# Nanobody design against a DUF4911 domain-containing protein from Desulfonatronum

Target sequence: MSESNTGRGPRWSSRIYLRVDPGDIAVMKFFLEACDNLAFLSTISPHTAVARLVFAPDQEIEVRRFLHAVALETPWTEVWSCRGNEP

Starting nanobody, numbered sequentially along the chain: QVQLVESGGGLVQPGGSLRLSCAASGFTLIILRAAWFRQAPGKEREGVSWLRVVRGSTTYVDSVKDRFTISRHNANNTVYLQMNMLKPEDTAIYYCAARVLNPYTESDDPFDYWGQGTQVTVSS

Backbone model:
């Protein structure tokens, strides 16, 4: 069997969906930039105040430490998360 | 090379005022919280005032409320403690402390860096 005929599925980043007050999004982005852009934050629904963090699966411990560290500054609630498919 | 340096201590009469400064240098990480602690002779070190640096919110121990004010000057990375209506029981070595945003290490300590302290003496 030739491996050249077998495609890999797409690489999936890990994601954490958060409820974060829209006024705090810019502050959380500032903190992420200060941590070497550890994750990418984008607004999913401004009406329901849902945002998404996208990051490499091997960075999940650091991302979760980040969230804990900034909770007093930018309060958040985890809505949903899924792990990416990195080795 | 990361340093907190206190200054502004001294001898003052009861009812007087002092302004302490805590200059931060060599920091590459964001400072999330700053605080002042004090240790009087024969006593354990106690917290006095706390500042959440980004949001600017402040907290004080009850014994110094309405007399002490913690603040920050954005341009020079300096935290201040304005101490008014000083009493003999405020006599202590005052220390500043800082907590930084570091997602790459785990720490249970509420503060990562401490200054060497500055003496405040309130006596008639």
């Amino acid at each position: 069997m030739s491996e050249s005929n077998t495609g890999r599925g797409p690489r999936w980043s890990s994601r954490i969906y958060l409820r974060v007050d829209p006024g705090d999004i810019a502050v959380m982005k500032f903190f992420l930039e200060a941590c070497d852009n550890l994750a990418f934050l984008s607004t999913i629904s401004p009406h329901t105040a849902v945002a998404r963090l996208v990051f490499a699966p091997d960075q999940e411990i650091e991302v979760r430490r980040f969230l804990h560290a900034v909770a007093l500054e930018t309060p958040w609630t985890e809505v949903w998360s899924c792990r990416g498919n990195e080795p | 090379q990361v340093q907190l340096v206190e200054s502004g201590g001294g001898l003052v009469q009861p009812g007087g005022s002092l302004r302490l400064s805590c200059a931060a240098s060599g920091f590459t990480l964001i400072i999330l919280r700053a605080a002042w602690f004090r240790q009087a002779p024969g006593k354990e070190r106690e917290g006095v005032s706390w500042l959440r640096v980004v949001r600017g919110s402040t907290t004080y121990v009850d014994s110094v409320k309405d007399r002490f004010t913690i603040s920050r000057h954005n341009a020079n990375n300096t935290v201040y403690l304005q101490m008014n209506m000083l009493k003999p029981e405020d006599t202590a070595i005052y220390y500043c402390a800082a907590r930084v945003l570091n997602p790459y290490t785990e720490s249970d300590d509420p503060f990562d860096y401490w200054g060497q302290g500055t003496q405040v003496t309130v006596s008639s």

All structures and outcomes here are computed predictions, judged at the binding interface, and none has been measured.

## CDR1 and CDR2 around target Phe31 and Glu73

The first step sets R33Q against the starting design, and the advantage in predicted binding goes to the variant. Arg33, in the binder's CDR1, forms a salt bridge with target Glu73, whereas glutamine makes no lasting contact. The contacts do not explain the gain, though an ion pair can cost more in lost hydration than it returns. Gln33 is carried forward.

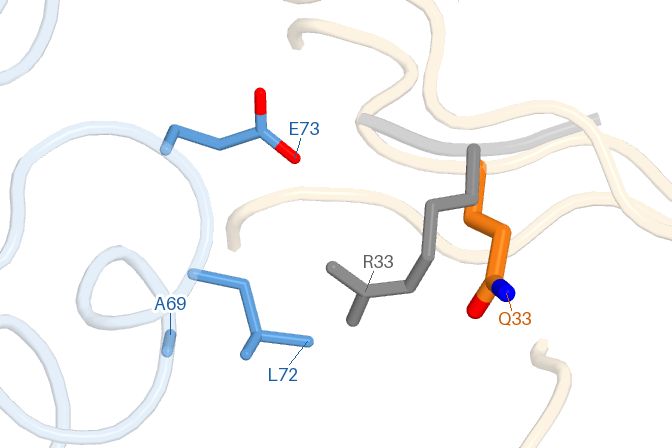
R33Q beside target Ala69, Leu72 and Glu73, with the old side chain gray, the new one orange and target residues blue. Dashes in these pictures mark polar contacts in a single prediction; the text counts only contacts that most of the models share.

With V54Y, the modelled binding is improved. Valine at this CDR2 position reaches only target Phe31. Tyrosine lies against Phe30, Phe31 and Glu73, and its backbone hydrogen-bonds to Glu73. The backbone of binder Val53 now bonds to Glu73 too, and binder Leu32 meets target Ala69. A broad ring probably covers this aromatic helix face better than a small branched group. Tyr54 is kept.

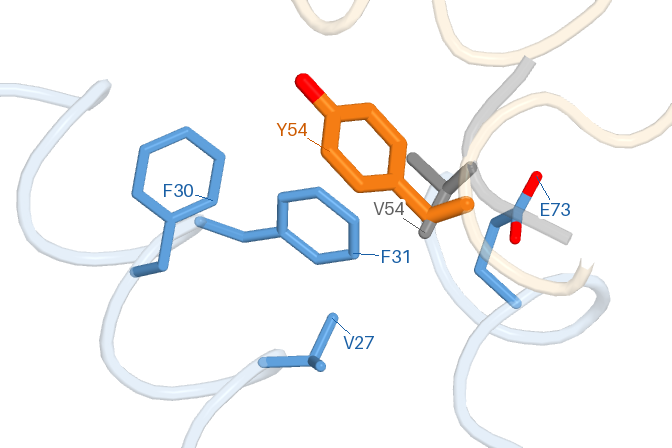
V54Y with target Val27, Phe30, Phe31 and Glu73.

Predicted binding with R52G+Y54N+R99L worsens sharply, and the binder can no longer be placed reliably. In the best design so far, Arg52 rests against target Leu72, Tyr54 covers the phenylalanines, and Arg99 in CDR3 hydrogen-bonds to the backbone of target Ala69. Glycine, asparagine and leucine are poorly equipped for those respective jobs, but their effects cannot be separated. None is kept.

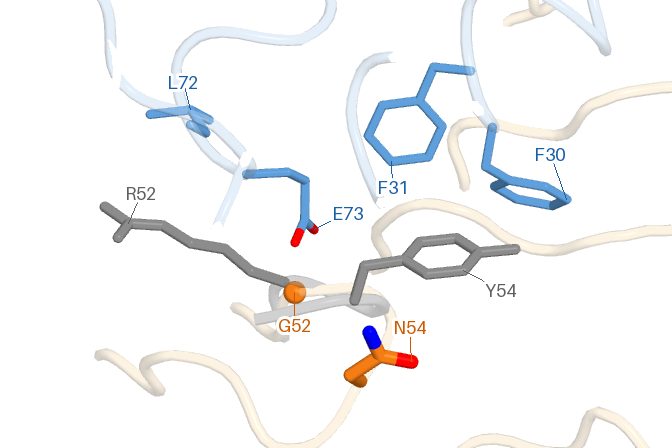
Y54N and R52G, laid onto the earlier design's pose, near target Phe30, Phe31, Leu72 and Glu73.

Next comes Q33R+Y54V+T105V, for which computed binding worsens. Arg33 leans on target Leu72, which glutamine only grazes, but Val54 again reaches just Phe31. Binder Val53 and Arg55 lose their backbone hydrogen bonds to target Glu73, and Arg52 leaves Leu72. Position 105 in CDR3 skims target Arg65 with either residue. Undoing both earlier gains plausibly explains the decline, and the variant is set aside.

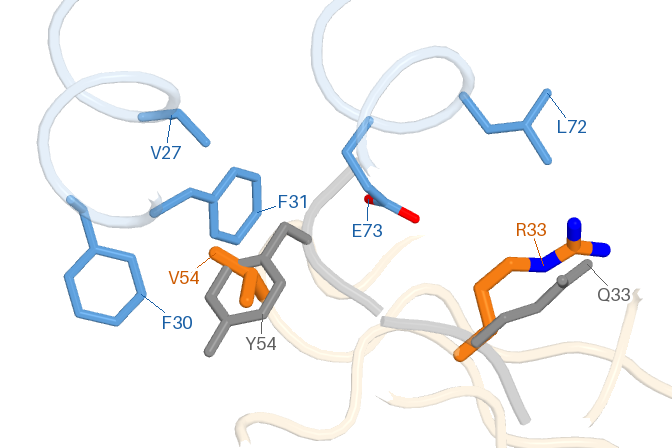
Y54V and Q33R with target Val27, Phe30, Phe31, Leu72 and Glu73.

It seems that L32I, placed in the best design so far, matters little for predicted binding. Leucine at this CDR1 position touches target Phe31 and Ala69, while isoleucine retains only Phe31. Binder Arg99 also loses its bond to the Ala69 backbone. An aliphatic side chain of the same size apparently suffices, but without a gain Leu32 stays.

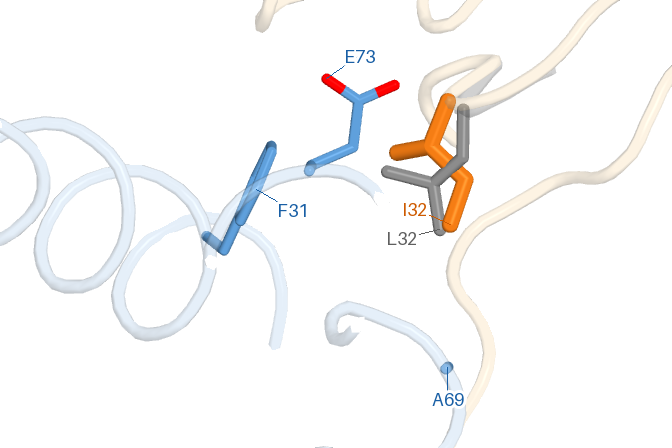
L32I with target Phe31, Ala69 and Glu73.

The I30V+L32V+Y54D variant, modelled with the target, looks a far weaker binder and has no dependable placement. Binder Ile30 normally sits against target Phe30, Phe31 and Ala34, with Leu32 and Tyr54 also sharing Phe31. The valines shorten this hydrophobic cover, and aspartate would bring negative charge close to the rings and target Glu73. Any of these could contribute, and all are dropped.

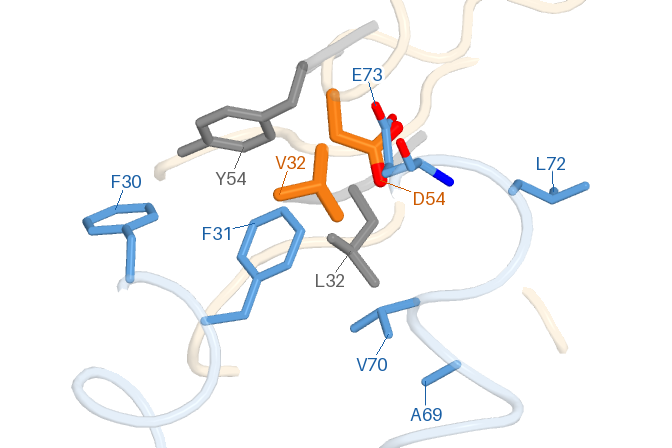
Y54D and L32V, laid onto the earlier design's pose, near target Phe30, Phe31, Ala69, Val70, Leu72 and Glu73.

## CDR3 along target Cys35 and Arg65, and the CDR1 loop

E106P against the best design so far is a tie in predicted binding. Glu106, in CDR3, forms a salt bridge with target Arg65. Proline rests against that arginine instead, and the backbone of binder Pro103 gains a hydrogen bond to it. The charge pair therefore seems replaceable, but the change is not adopted at this step.

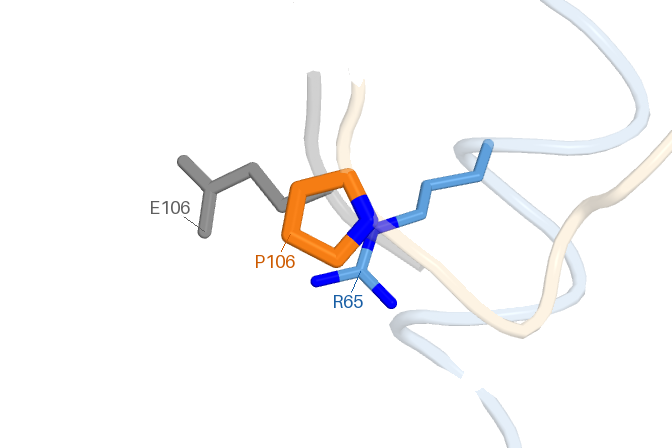
E106P beside target Arg65.

With L29R, modelled binding is essentially unchanged. Neither leucine nor arginine at this CDR1 position stays in contact with the target, which probably explains why so different a side chain is tolerated. The design retains Leu29.

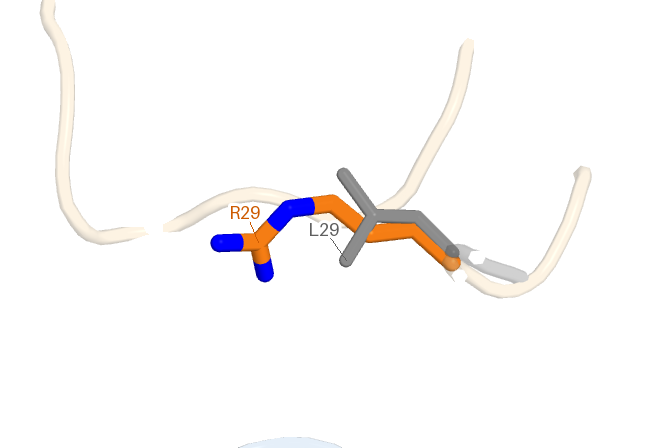
L29R, with no target residue close enough to be drawn.

Computed binding with P103Y+Y104V+E106L worsens greatly. Tyr103 touches the same target residues as proline: Cys35, Leu38, Glu62 and Phe66. Val104 gives up tyrosine's hydrogen bond to the Cys35 backbone and its contact with Glu62, bonding to Arg65 through its own backbone instead. Leu106 trades the Arg65 salt bridge for packing.

Elsewhere, binder Gln33 gains a bond to Glu73 and Tyr54 reaches Val27, but Leu32, Arg55 and Leu101 lose contact with target Ala69, Glu73 and Val70, respectively. A reshaped CDR3 may seat the whole binder differently. No single change can be blamed, and none is kept.

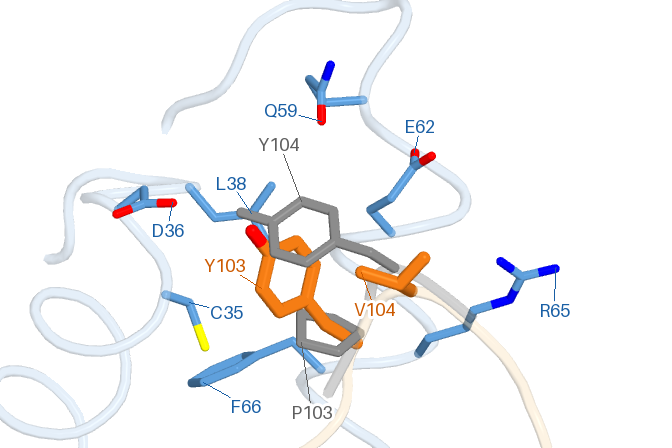
P103Y and Y104V with target Cys35, Asp36, Leu38, Gln59, Glu62, Arg65 and Phe66.

The following step is L32F, and predicted binding falls steeply. Phenylalanine keeps leucine's contacts with target Phe31 and Ala69 and adds Val70 and Glu73, while binder Tyr104 settles against Cys35. However, binder Val53 loses its backbone bond to Glu73, and Tyr54 no longer lies against that residue. Since isoleucine is tolerated here, the ring is probably too bulky and displaces CDR2. Leu32 remains.

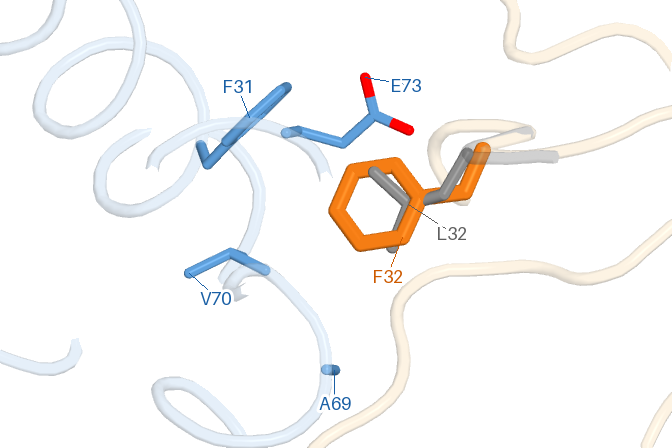
L32F with target Phe31, Ala69, Val70 and Glu73.

L29R+T105V+E106P, placed in the best design so far, appears favorable to predicted binding. Arg29 remains clear of the target, Val105 brushes target Arg65 as threonine does, and Pro106 replaces the salt bridge with packing. Binder Gln33 now rests on target Leu72 and hydrogen-bonds to Glu73, and Leu32 reaches Glu73, although Arg55 stops leaning on it.

L29R and E106P are each neutral alone, and T105V is not tested alone, so the credit belongs to the combination. A stiffer CDR3 might help the other loops settle. All three changes are carried forward.

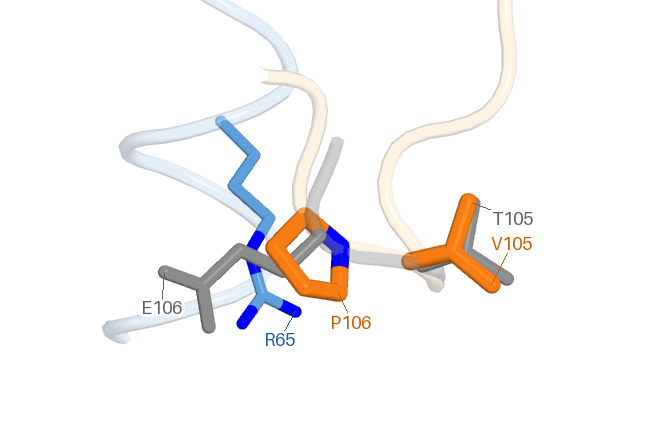
E106P and T105V beside target Arg65.

The P103M variant is seemingly a much weaker binder in the model. Methionine touches target Cys35, Leu38, Arg65 and Phe66, just as proline does, so the differences lie elsewhere. Binder Gln33 loses Leu72 and Glu73, and Leu32 loses Ala69. New contacts from binder Tyr54 to Val27 and Arg55 to Glu73, and an Arg99 salt bridge to Glu73, do not compensate. Proline's compact, rigid ring probably sets the loop's shape, which would also fit the tyrosine variant. Pro103 stays.

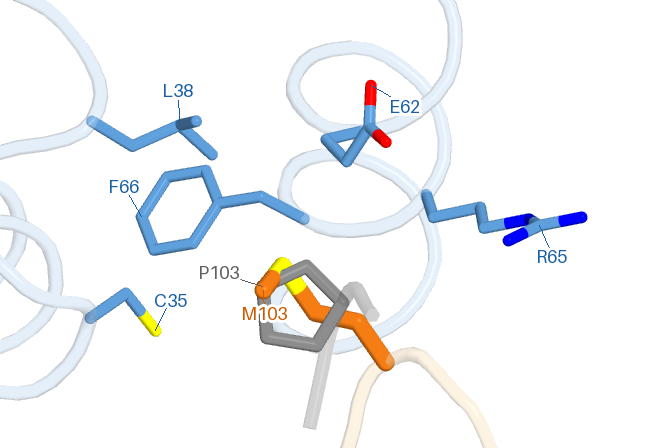
P103M with target Cys35, Leu38, Glu62, Arg65 and Phe66.

## Target Leu72 and Glu73, and the neighboring CDR3 contacts

For Q33N against the best design so far, the predicted advantage lies with the existing design. Asparagine preserves the hydrogen bond to target Glu73 but, being a carbon shorter, misses Leu72. Binder Leu32 also loses Glu73, while Arg55 regains its packing there. Glutamine seems to combine a neutral amide with the right reach, and it is retained.

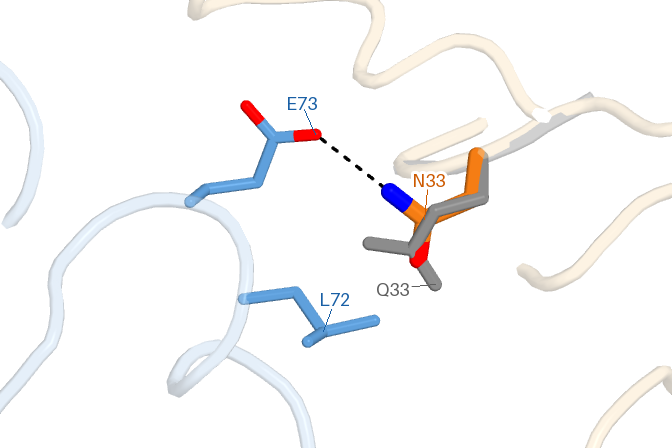
Q33N with target Leu72 and Glu73.

With Q33R+Y54V+V105P, modelled binding is severely impaired, and no trustworthy complex emerges. The changes remove the binder amide that serves target Leu72 and Glu73 and the ring that covers Phe30 and Phe31. Val105 only brushes target Arg65, but proline there could constrain the CDR3 backbone. Its share of the loss is unknown, and the variant is discarded.

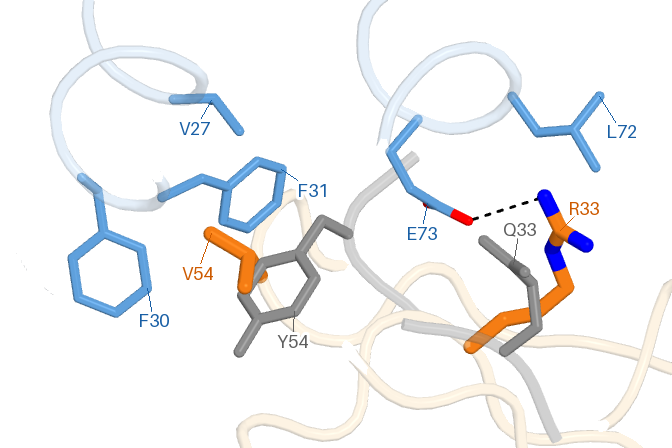
Y54V and Q33R with target Val27, Phe30, Phe31, Leu72 and Glu73.

Predicted binding with L32F+L101P+P106Y worsens drastically, again leaving the binder's position uncertain. Binder Leu101 normally fills a hydrophobic patch formed by target Phe31, Cys35, Phe66 and Val70, which proline is unlikely to cover as well. Tyr106 adds bulk where proline meets target Arg65. Because L32F is already damaging alone, this step says little about its companions. None is kept.

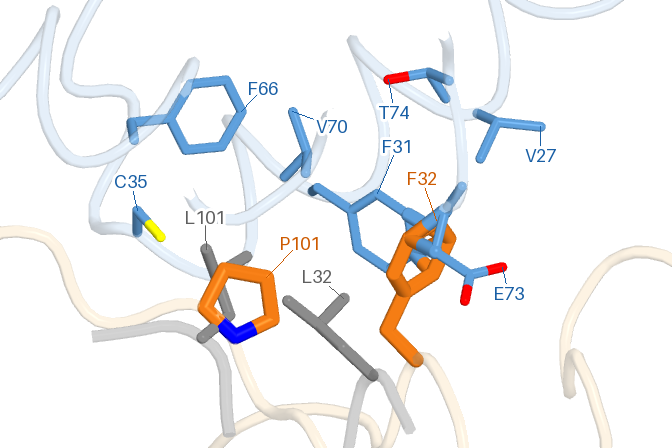
L101P and L32F with target Val27, Phe31, Cys35, Phe66, Val70, Glu73 and Thr74.

For L32F+Y104F+P106T, computed binding worsens by a wide margin. Phe32 again extends to target Val70, and binder Val53 again loses its backbone bond to Glu73. Gln33 loses Leu72 and Glu73, while binder Arg52 and Arg55 come to lean on Glu73. Phe104 touches target Cys35, Asp36, Leu38 and Glu62 but, lacking the hydroxyl, loses the bond to the Cys35 backbone. Thr106 only grazes Arg65. L32F could account for much of the loss, and the set is dropped.

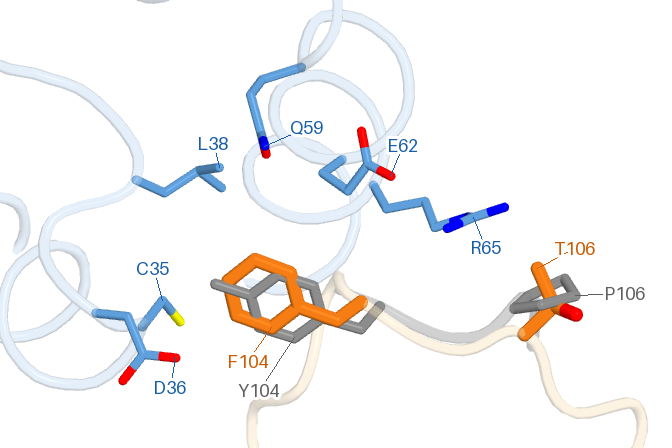
Y104F and P106T with target Cys35, Asp36, Leu38, Gln59, Glu62 and Arg65.

It seems that R52S makes little difference to predicted binding. Arginine at this CDR2 position lies against target Leu72, whereas serine only skims Leu72 and Glu73, and binder Arg55 moves against Glu73. Neither the length nor the charge of Arg52 appears essential, but with no gain it stays.

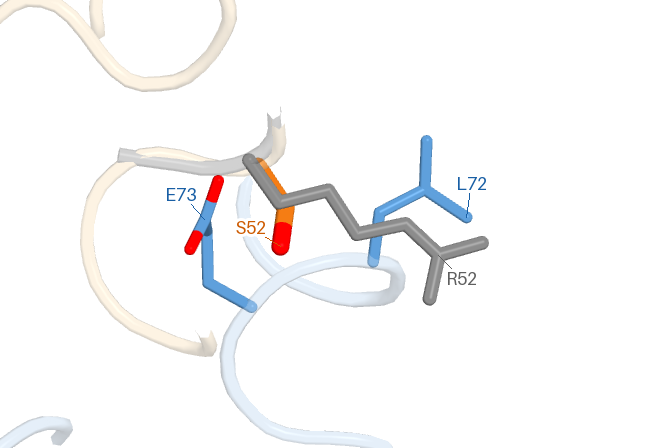
R52S with target Leu72 and Glu73.

## The whole interface

The best design overall carries L29R+R33Q+V54Y+T105V+E106P. Its interface is modelled with confidence, and it is predicted to bind far better than the starting nanobody.

Final sequence: QVQLVESGGGLVQPGGSLRLSCAASGFTRIILQAAWFRQAPGKEREGVSWLRVYRGSTTYVDSVKDRFTISRHNANNTVYLQMNMLKPEDTAIYYCAARVLNPYVPSDDPFDYWGQGTQVTVSS

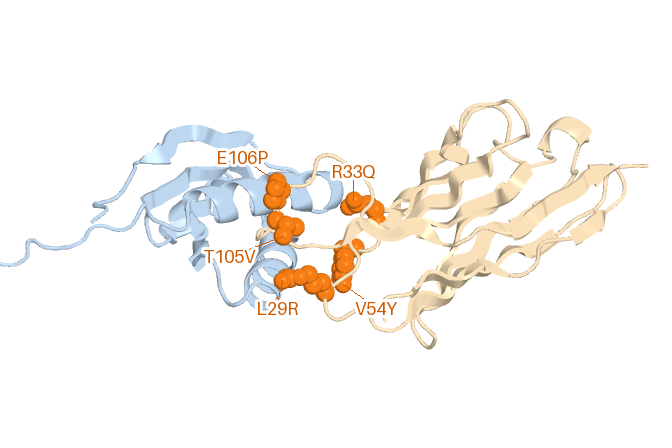
The final complex, with the target pale blue, the binder pale orange and side chains that differ from the start as orange spheres.

The predictions favor close hydrophobic cover of target Phe30, Phe31 and their neighbors, supplied by binder Ile30, Leu101, a medium-sized aliphatic residue at 32 and tyrosine at 54. At target Glu73 they favor hydrogen bonds from the CDR2 backbone and from a glutamine at 33 that also reaches Leu72. Binder Arg55 adds a salt bridge to target Asp24, though neither it, Ile30 nor Leu101 is changed in isolation.

In CDR3, they favor proline at 103 against target Cys35, Leu38 and Phe66. Binder Tyr104 bonds to the Cys35 backbone and is worth retaining, although its separate value is untested. Binder positions 29, 52 and 106 show some latitude, and target Arg65 does not seem to require an acidic partner.

The predictions argue against phenylalanine at binder position 32, arginine or asparagine at 33, small side chains at 54, and replacing Pro103 with a larger, more flexible residue. Extra contacts are a poor trade when they come with the loss of the hydrogen bonds around target Glu73.